Q: A tyrosine sits among charged residues on a helical stretch of this target, a carboxypeptidase regulatory-like domain-containing protein from Gemmataceae. How does this antibody Fv meet it?

Target: MTNRAMTDKRPLPKALGRMLGMGLLAGLLAAVGCAGERKPIVPVRGTIRFSDGQPLPAGTTLKFEPAEGRTGTATATVEAGGSFQAIHVSGRSGVEIGKYMVQVFPPREAEKEFYKYVSREAAEGSLIAEVREGTENLQLTLPKTGRSP

Starting Fv: VH: DVQLQESGPSLVKPSQTLSLTCSVTGDFVANSERSWIRKFPGNRLEYMGFVDYRGKTGYNPSLKSRISITRDTSKNQYYLDLNSVTTEDTATYYCANYSGIYWGQGTLVTVSA VL: DIVLTQSPATLSVTPGNSVSLSCRASQSIDDDLHWYQQKSHESPRLLIKYVDYLMSGIPSRFSGSGSGTDFTLSINSVETEDFGMYFCQQSDSDPYTFGGGTKLEIK

Backbone model:
Amino acid sequence: MTNRAMTDKRPLPKALGRMLGMGLLAGLLAAVGCAGERKPIVPVRGTIRFSDGQPLPAGTTLKFEPAEGRTGTATATVEAGGSFQAIHVSGRSGVEIGKYMVQVFPPREAEKEFYKYVSREAAEGSLIAEVREGTENLQLTLPKTGRSP
Amino acid sequence: DVQLQESGPSLVKPSQTLSLTCSVTGDFVANSERSWIRKFPGNRLEYMGFVDYRGKTGYNPSLKSRISITRDTSKNQYYLDLNSVTTEDTATYYCANYSGIYWGQGTLVTVSA
Amino acid sequence: DIVLTQSPATLSVTPGNSVSLSCRASQSIDDDLHWYQQKSHESPRLLIKYVDYLMSGIPSRFSGSGSGTDFTLSINSVETEDFGMYFCQQSDSDPYTFGGGTKLEIK
Repeated sequence: MTNRAMTDKRPLPKALGRMLGMGLLAGLLAAVGCAGERKPIVPVRGTIRFSDGQPLPAGTTLKFEPAEGRTGTATATVEAGGSFQAIHVSGRSGVEIGKYMVQVFPPREAEKEFYKYVSREAAEGSLIAEVREGTENLQLTLPKTGRSP
Repeated sequence: DVQLQESGPSLVKPSQTLSLTCSVTGDFVANSERSWIRKFPGNRLEYMGFVDYRGKTGYNPSLKSRISITRDTSKNQYYLDLNSVTTEDTATYYCANYSGIYWGQGTLVTVSA
Repeated sequence: DIVLTQSPATLSVTPGNSVSLSCRASQSIDDDLHWYQQKSHESPRLLIKYVDYLMSGIPSRFSGSGSGTDFTLSINSVETEDFGMYFCQQSDSDPYTFGGGTKLEIK
């Protein structure tokens, strides 16, 4: 990944120091100032497979990056058989209701095969997940089409 | 967005233990394999070792008797301990994820009497 | 340990021209070769994994080729932002090792 960020960057000496302090204060201020706009965190479980039907390997990391709005990120580690359960960045189980780009990061032992057959676009956000109340069986399919041109 | 930040002493005396912390934000430390890499004066890079998502470690054999990489998932941090340092351990130390996509800013550690 | 030898050590180029950077492994590493860029006072930036997989956000003027023991990073039409150090790294065998680097500088 990017880093889409590698274009940006906000590796912020300011952000690092301020993100820690602002994270605490912003969390409090956001909760107070935007209480009615806060999205519920709901349980999210699912499976992820390649387009050939094989499950993604255990140890694969999924990152739910907000596609819209200001929801927090969530992550999951894929288990044997391709199953996962997402955890919000706050440490609570689940994902805020919203729309996400799902980014896929292979484990060490599967990295070579992953980069051989999974395009950059597929790995970094072409998978879209909509999280709603009752999203308990999210099924994701990662295209196994080779590298992007 | 994922960010990694090294912290620890900038000066360590020979024979002491060099201890560094990598703080992770935007991701959980247990989600992926976490590595330490160092850059010596003269631009030589050395892969030091890792701790994987299960908590298992692998170390560069040249450091195996001296290195320990650990993590604390409750603080979302992982650590480097390098024992019995000499002036040859003077380097900029980086934490990074295994894939090489995310790196900390690096911290210069000088080993000097 | 697998030794990666990068050449040249320094490469001076006028922006707009194209360059190739060489990395040679002391034994076959198949296609387990990766390229990083490091500018002054910055952390390494991954450009390419497994010889020719261009990472997201990396301009298409960067490309990689090679296999076995001989690998090349190519930059088509160098831009001023491209100056800095370039390192290759192998993941075929433990410990992972890096090349000694090529400094790309303005002519």

A: All structures and binding effects here are computed, and confirming them would take experiments. H: and L: mark the antibody's heavy and light chains, each numbered sequentially, while target residues have no prefix. That tyrosine, Y115, lies against CDR-L2, and nearby E111 and K112 form salt bridges with the light chain. Both chains reach R108, and the heavy chain also covers strand residues such as T61 and F105.

Q: What does the first trial, H:Y53T in CDR-H2, do?

A: It is predicted to weaken binding, so the starting design stays. Neither side chain has a steady target contact. The pose shifts and H:F28 loses its contact with V89, so the cost may be indirect.

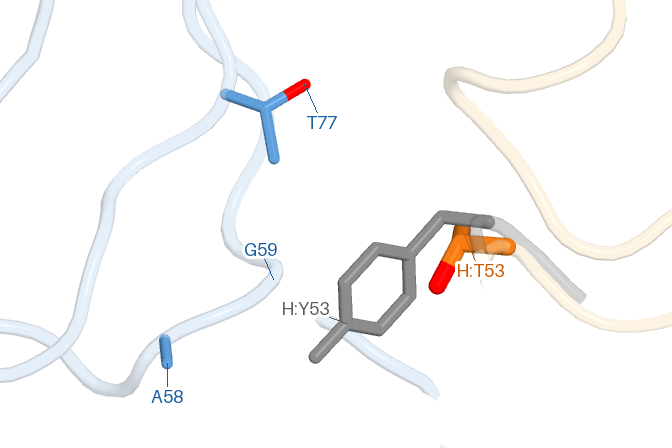
H:Y53T is shown near A58, G59 and T77, with the old side chain gray, the new one orange and target residues blue. The close-ups each come from a single predicted structure, whose polar contacts are dashed; the text follows the consensus of the predictions, so the two can differ.

Q: What about H:F28S + H:Y98N, in CDR-H1 and CDR-H3?

A: The pair comes out behind the starting design in the prediction. H:F28 rests against the hydrophobic I87 and V89, whereas serine only grazes T75. H:Y98 lies against R108 and E111, whereas asparagine just brushes R108. Lost aromatic packing is a likely cause, but this trial cannot separate the mutations.

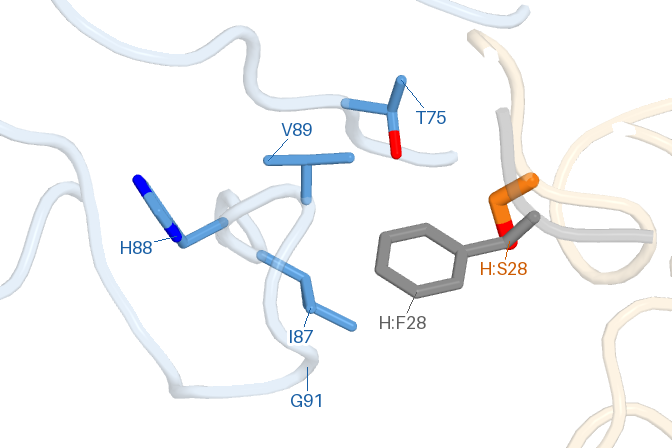
H:F28S is shown with T75, I87, H88, V89 and G91.

Q: How does H:R54K + H:G58Y, both in CDR-H2, fare?

A: Predicted affinity rises, making this the best design so far, and both mutations carry forward. Neither H:R54 nor H:K54 holds a target contact. H:G58 has none either, but tyrosine there lies against R108 and hydrogen-bonds to it. As the pose shifts, L:Y96 loses its hydrogen bond to R108, while CDR-L2 gains others to S119 and R120. The tyrosine's reach plausibly explains the gain, though it is not tested alone.

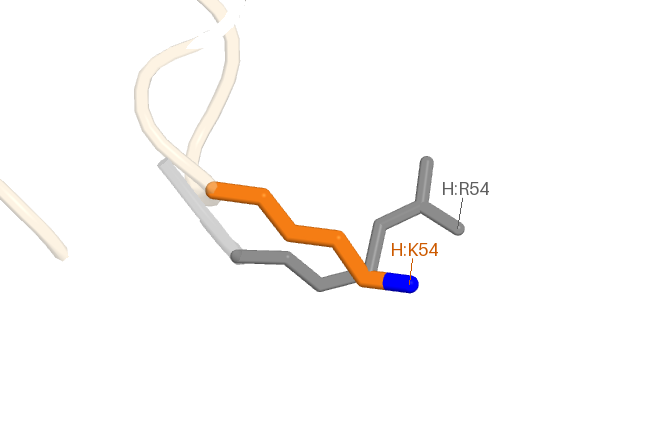
H:R54K is shown with no target residue close enough to draw.

Q: What happens with L:Y50H in CDR-L2?

A: The modelled interface deteriorates sharply, and the mutation is dropped. Tyrosine hydrogen-bonds to E111 and nestles against E111, K112 and Y115. Histidine keeps K112 and Y115 but loses E111, probably because it cannot reach as far as the tyrosine hydroxyl. The shifted pose also breaks the salt bridge between H:E33 and R108.

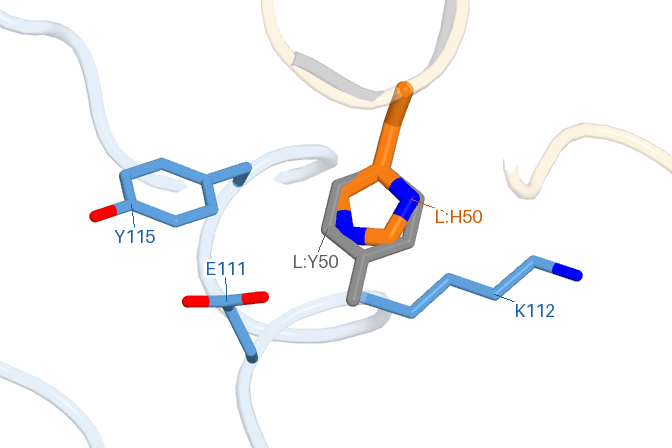
L:Y50H is shown with E111, K112 and Y115, the old binder overlaid on the new pose.

Q: And L:Y96F in CDR-L3?

A: Predicted binding is about the same, so the tyrosine stays. In the best design so far it only skims R108, and phenylalanine makes no lasting contact. With the hydrogen bond already gone, removing the hydroxyl seems to cost little.

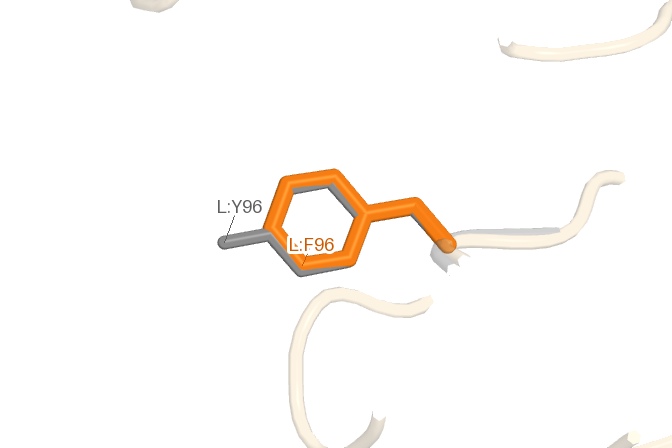
L:Y96F is shown with the old binder overlaid on the new pose and no target residue near enough to draw.

Q: What does H:F28S do by itself?

A: The predicted effect is negative, so phenylalanine is retained. Its ring now covers I87, H88, V89 and G91, and serine holds none of them. This largely nonpolar loop patch appears to suit a broad hydrophobic side chain.

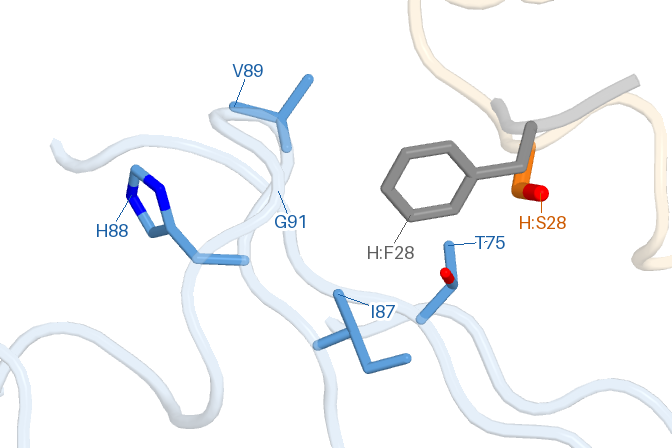
The single mutation H:F28S is shown with T75, I87, H88, V89 and G91.

Q: How about H:Y98M + L:Y53Q, in CDR-H3 and CDR-L2?

A: It comes out far behind in the prediction and is set aside. Beforehand, H:Y98 leans on R108, while L:Y53 lies along Y115, S119 and R120 and hydrogen-bonds to the backbone of V118, S119 and R120. The variant cannot be placed reliably on the target, so its contacts are unknown, and neither mutation can be singled out.

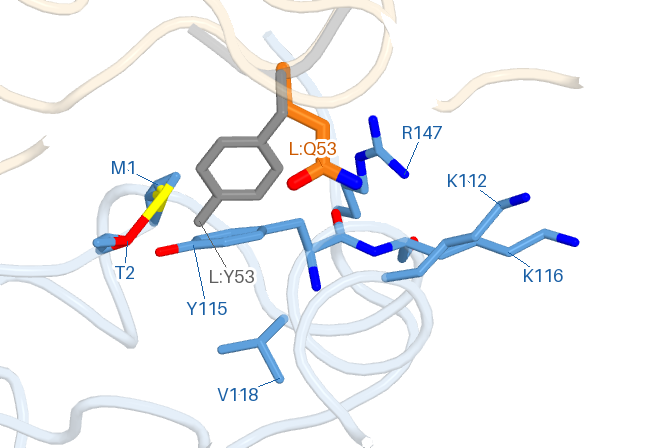
L:Y53Q is overlaid on the earlier pose, with target residues including K112, Y115, K116 and V118.

Q: What comes of H:I101L in CDR-H3?

A: Predicted affinity holds roughly level, and isoleucine stays. Both side chains sit against F105 despite a shift in pose, suggesting that either aliphatic shape can serve this ring.

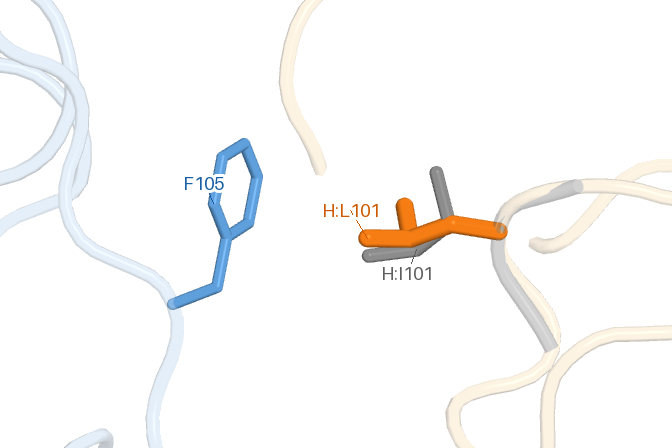
H:I101L is shown beside F105, the old binder overlaid on the new pose.

Q: And L:Y53I in CDR-L2?

A: Predicted affinity falls steeply, so tyrosine remains. Isoleucine still touches Y115 but loses the packing with S119 and R120 and the hydrogen bonds to the target backbone. As the pose moves, H:Y58 stops packing against R108, and H:I101 leaves F105. Hydrophobic bulk alone seems insufficient where tyrosine supplies both a long ring and a polar tip.

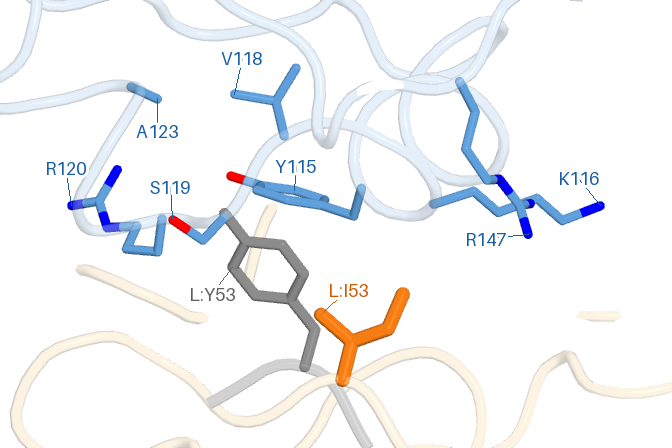
L:Y53I is shown with target residues including Y115, V118, S119 and R120.

Q: What does the neighbouring L:D52T do?

A: The predicted effect is about neutral, and it is not kept. The aspartate pairs with R147 in the starting model, but has no steady partner in the best design so far. Threonine finds none either, so there is apparently little to lose.

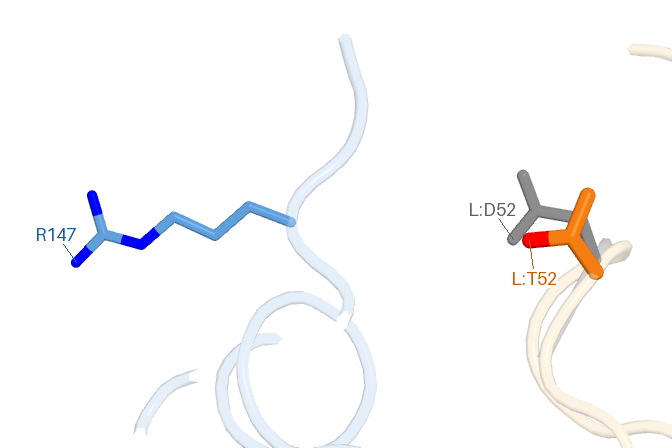
L:D52T is shown with R147.

Q: How does H:E33Q in CDR-H1 turn out?

A: It is predicted to weaken binding, and glutamate stays. H:E33 forms a salt bridge with R108, though it also lies near the like-charged E109. Neutral glutamine only grazes P107 and R108. The arginine leaves H:Y58 for a salt bridge with L:D94 and a hydrogen bond with L:Y96, an exchange that seems not to repay the loss.

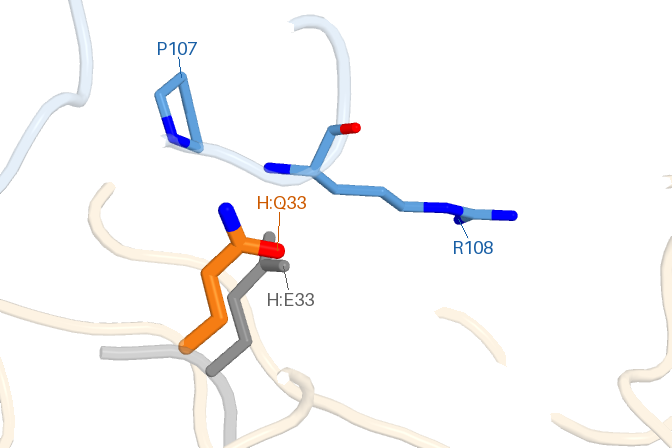
H:E33Q is shown with P107 and R108.

Q: What about H:Y102P + L:Y53R, in CDR-H3 and CDR-L2?

A: The predicted effect is strongly negative, and both are discarded. H:Y102 makes only glancing contact with K63 and F105, while L:Y53 holds the stretch from Y115 to R120. The variant has no trustworthy pose from which to read new contacts. Proline may distort its loop, and arginine may be repelled by R120, but both explanations are conjecture.

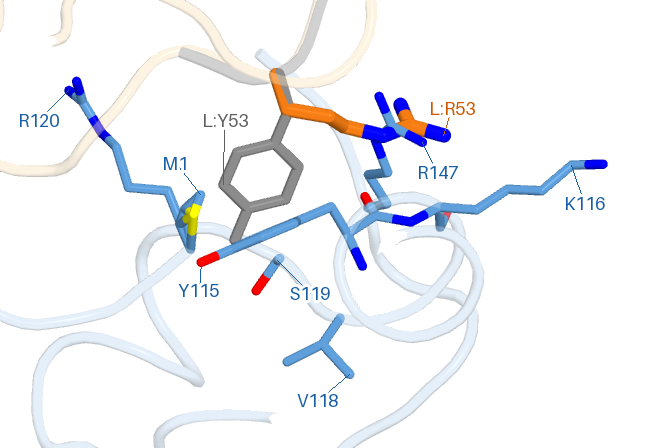
L:Y53R is overlaid on the earlier pose, with target residues including Y115, V118, S119 and R120.

Q: What does H:S99G in CDR-H3 do?

A: The modelled interface improves, and this becomes the best design so far. Serine and glycine each just brush E111, so their own contacts do not explain it. Next door, H:Y98 gains packing against T61 and F105, while H:N31 trades a backbone hydrogen bond to T61 for packing. Glycine's flexibility may let the loop settle onto the strands. The gain comes despite H:E33 losing its salt bridge with R108.

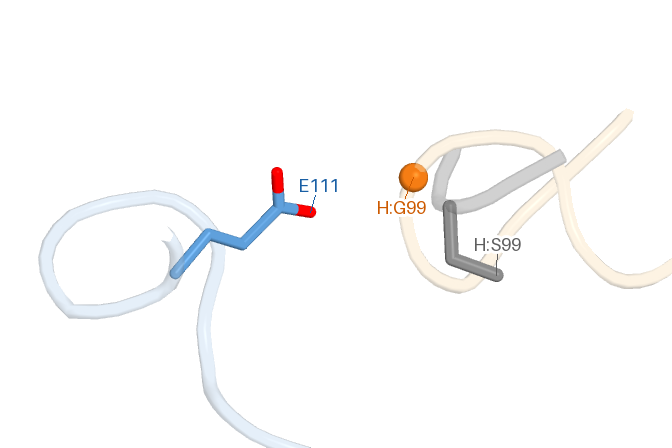
H:S99G is shown with E111.

Q: And H:Y98L on that design?

A: It comes out behind in the prediction, so tyrosine is kept. The ring lies against T61 and F105, whereas leucine finds no stable contact and the pose shifts. A flat aromatic side chain probably spans this gap better than a shorter, branched one.

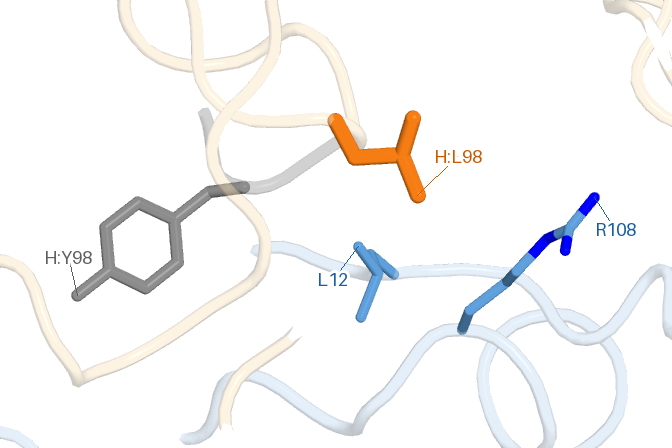
H:Y98L is shown with target residues L12 and R108, the old binder overlaid on the new pose.

Q: Which design is best overall?

A: The one carrying H:R54K + H:G58Y + H:S99G, which comes out far ahead of the start in the prediction and has a confidently modelled interface.

Final Fv: VH: DVQLQESGPSLVKPSQTLSLTCSVTGDFVANSERSWIRKFPGNRLEYMGFVDYKGKTYYNPSLKSRISITRDTSKNQYYLDLNSVTTEDTATYYCANYGGIYWGQGTLVTVSA VL: DIVLTQSPATLSVTPGNSVSLSCRASQSIDDDLHWYQQKSHESPRLLIKYVDYLMSGIPSRFSGSGSGTDFTLSINSVETEDFGMYFCQQSDSDPYTFGGGTKLEIK

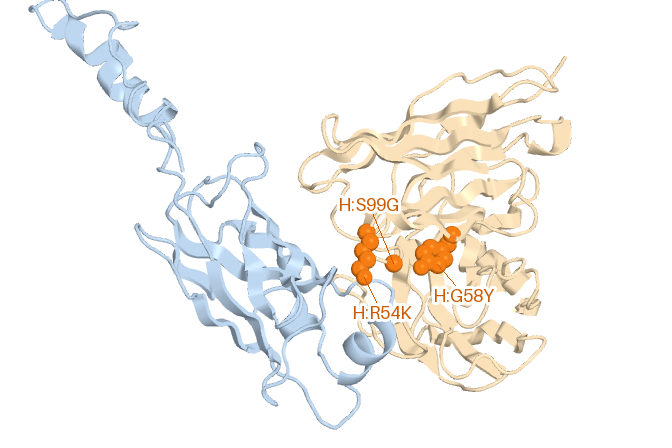
The final complex is shown with the target pale blue, the binder pale orange and the side chains that differ from the start as orange spheres.

Q: So what does this target want from a binder?

A: Above all, the predictions favor tyrosines around Y115: L:Y50 to hydrogen-bond with E111, and L:Y53 to reach the backbone from V118 to R120. Beside them, L:D30 and L:D32 pair with K112 and L:K49 with E111, though no trial tests those charges.

On the heavy chain, they favor aromatic rings at H:F28, against the I87 to G91 loop, and at H:Y98, against T61 and F105, with glycine at H:99 and either isoleucine or leucine at H:101. Near R108 they prefer H:E33 to glutamine and favor H:Y58 as introduced with H:K54. That arginine changes partners readily, however, and in the final model it rests on H:F50 and hydrogen-bonds to L:Y96.

The predictions disfavor trading the tightly packed aromatics for smaller polar or aliphatic side chains. Even a position without steady contacts deserves care, since H:Y53T lowers predicted affinity while L:D52T leaves it about unchanged.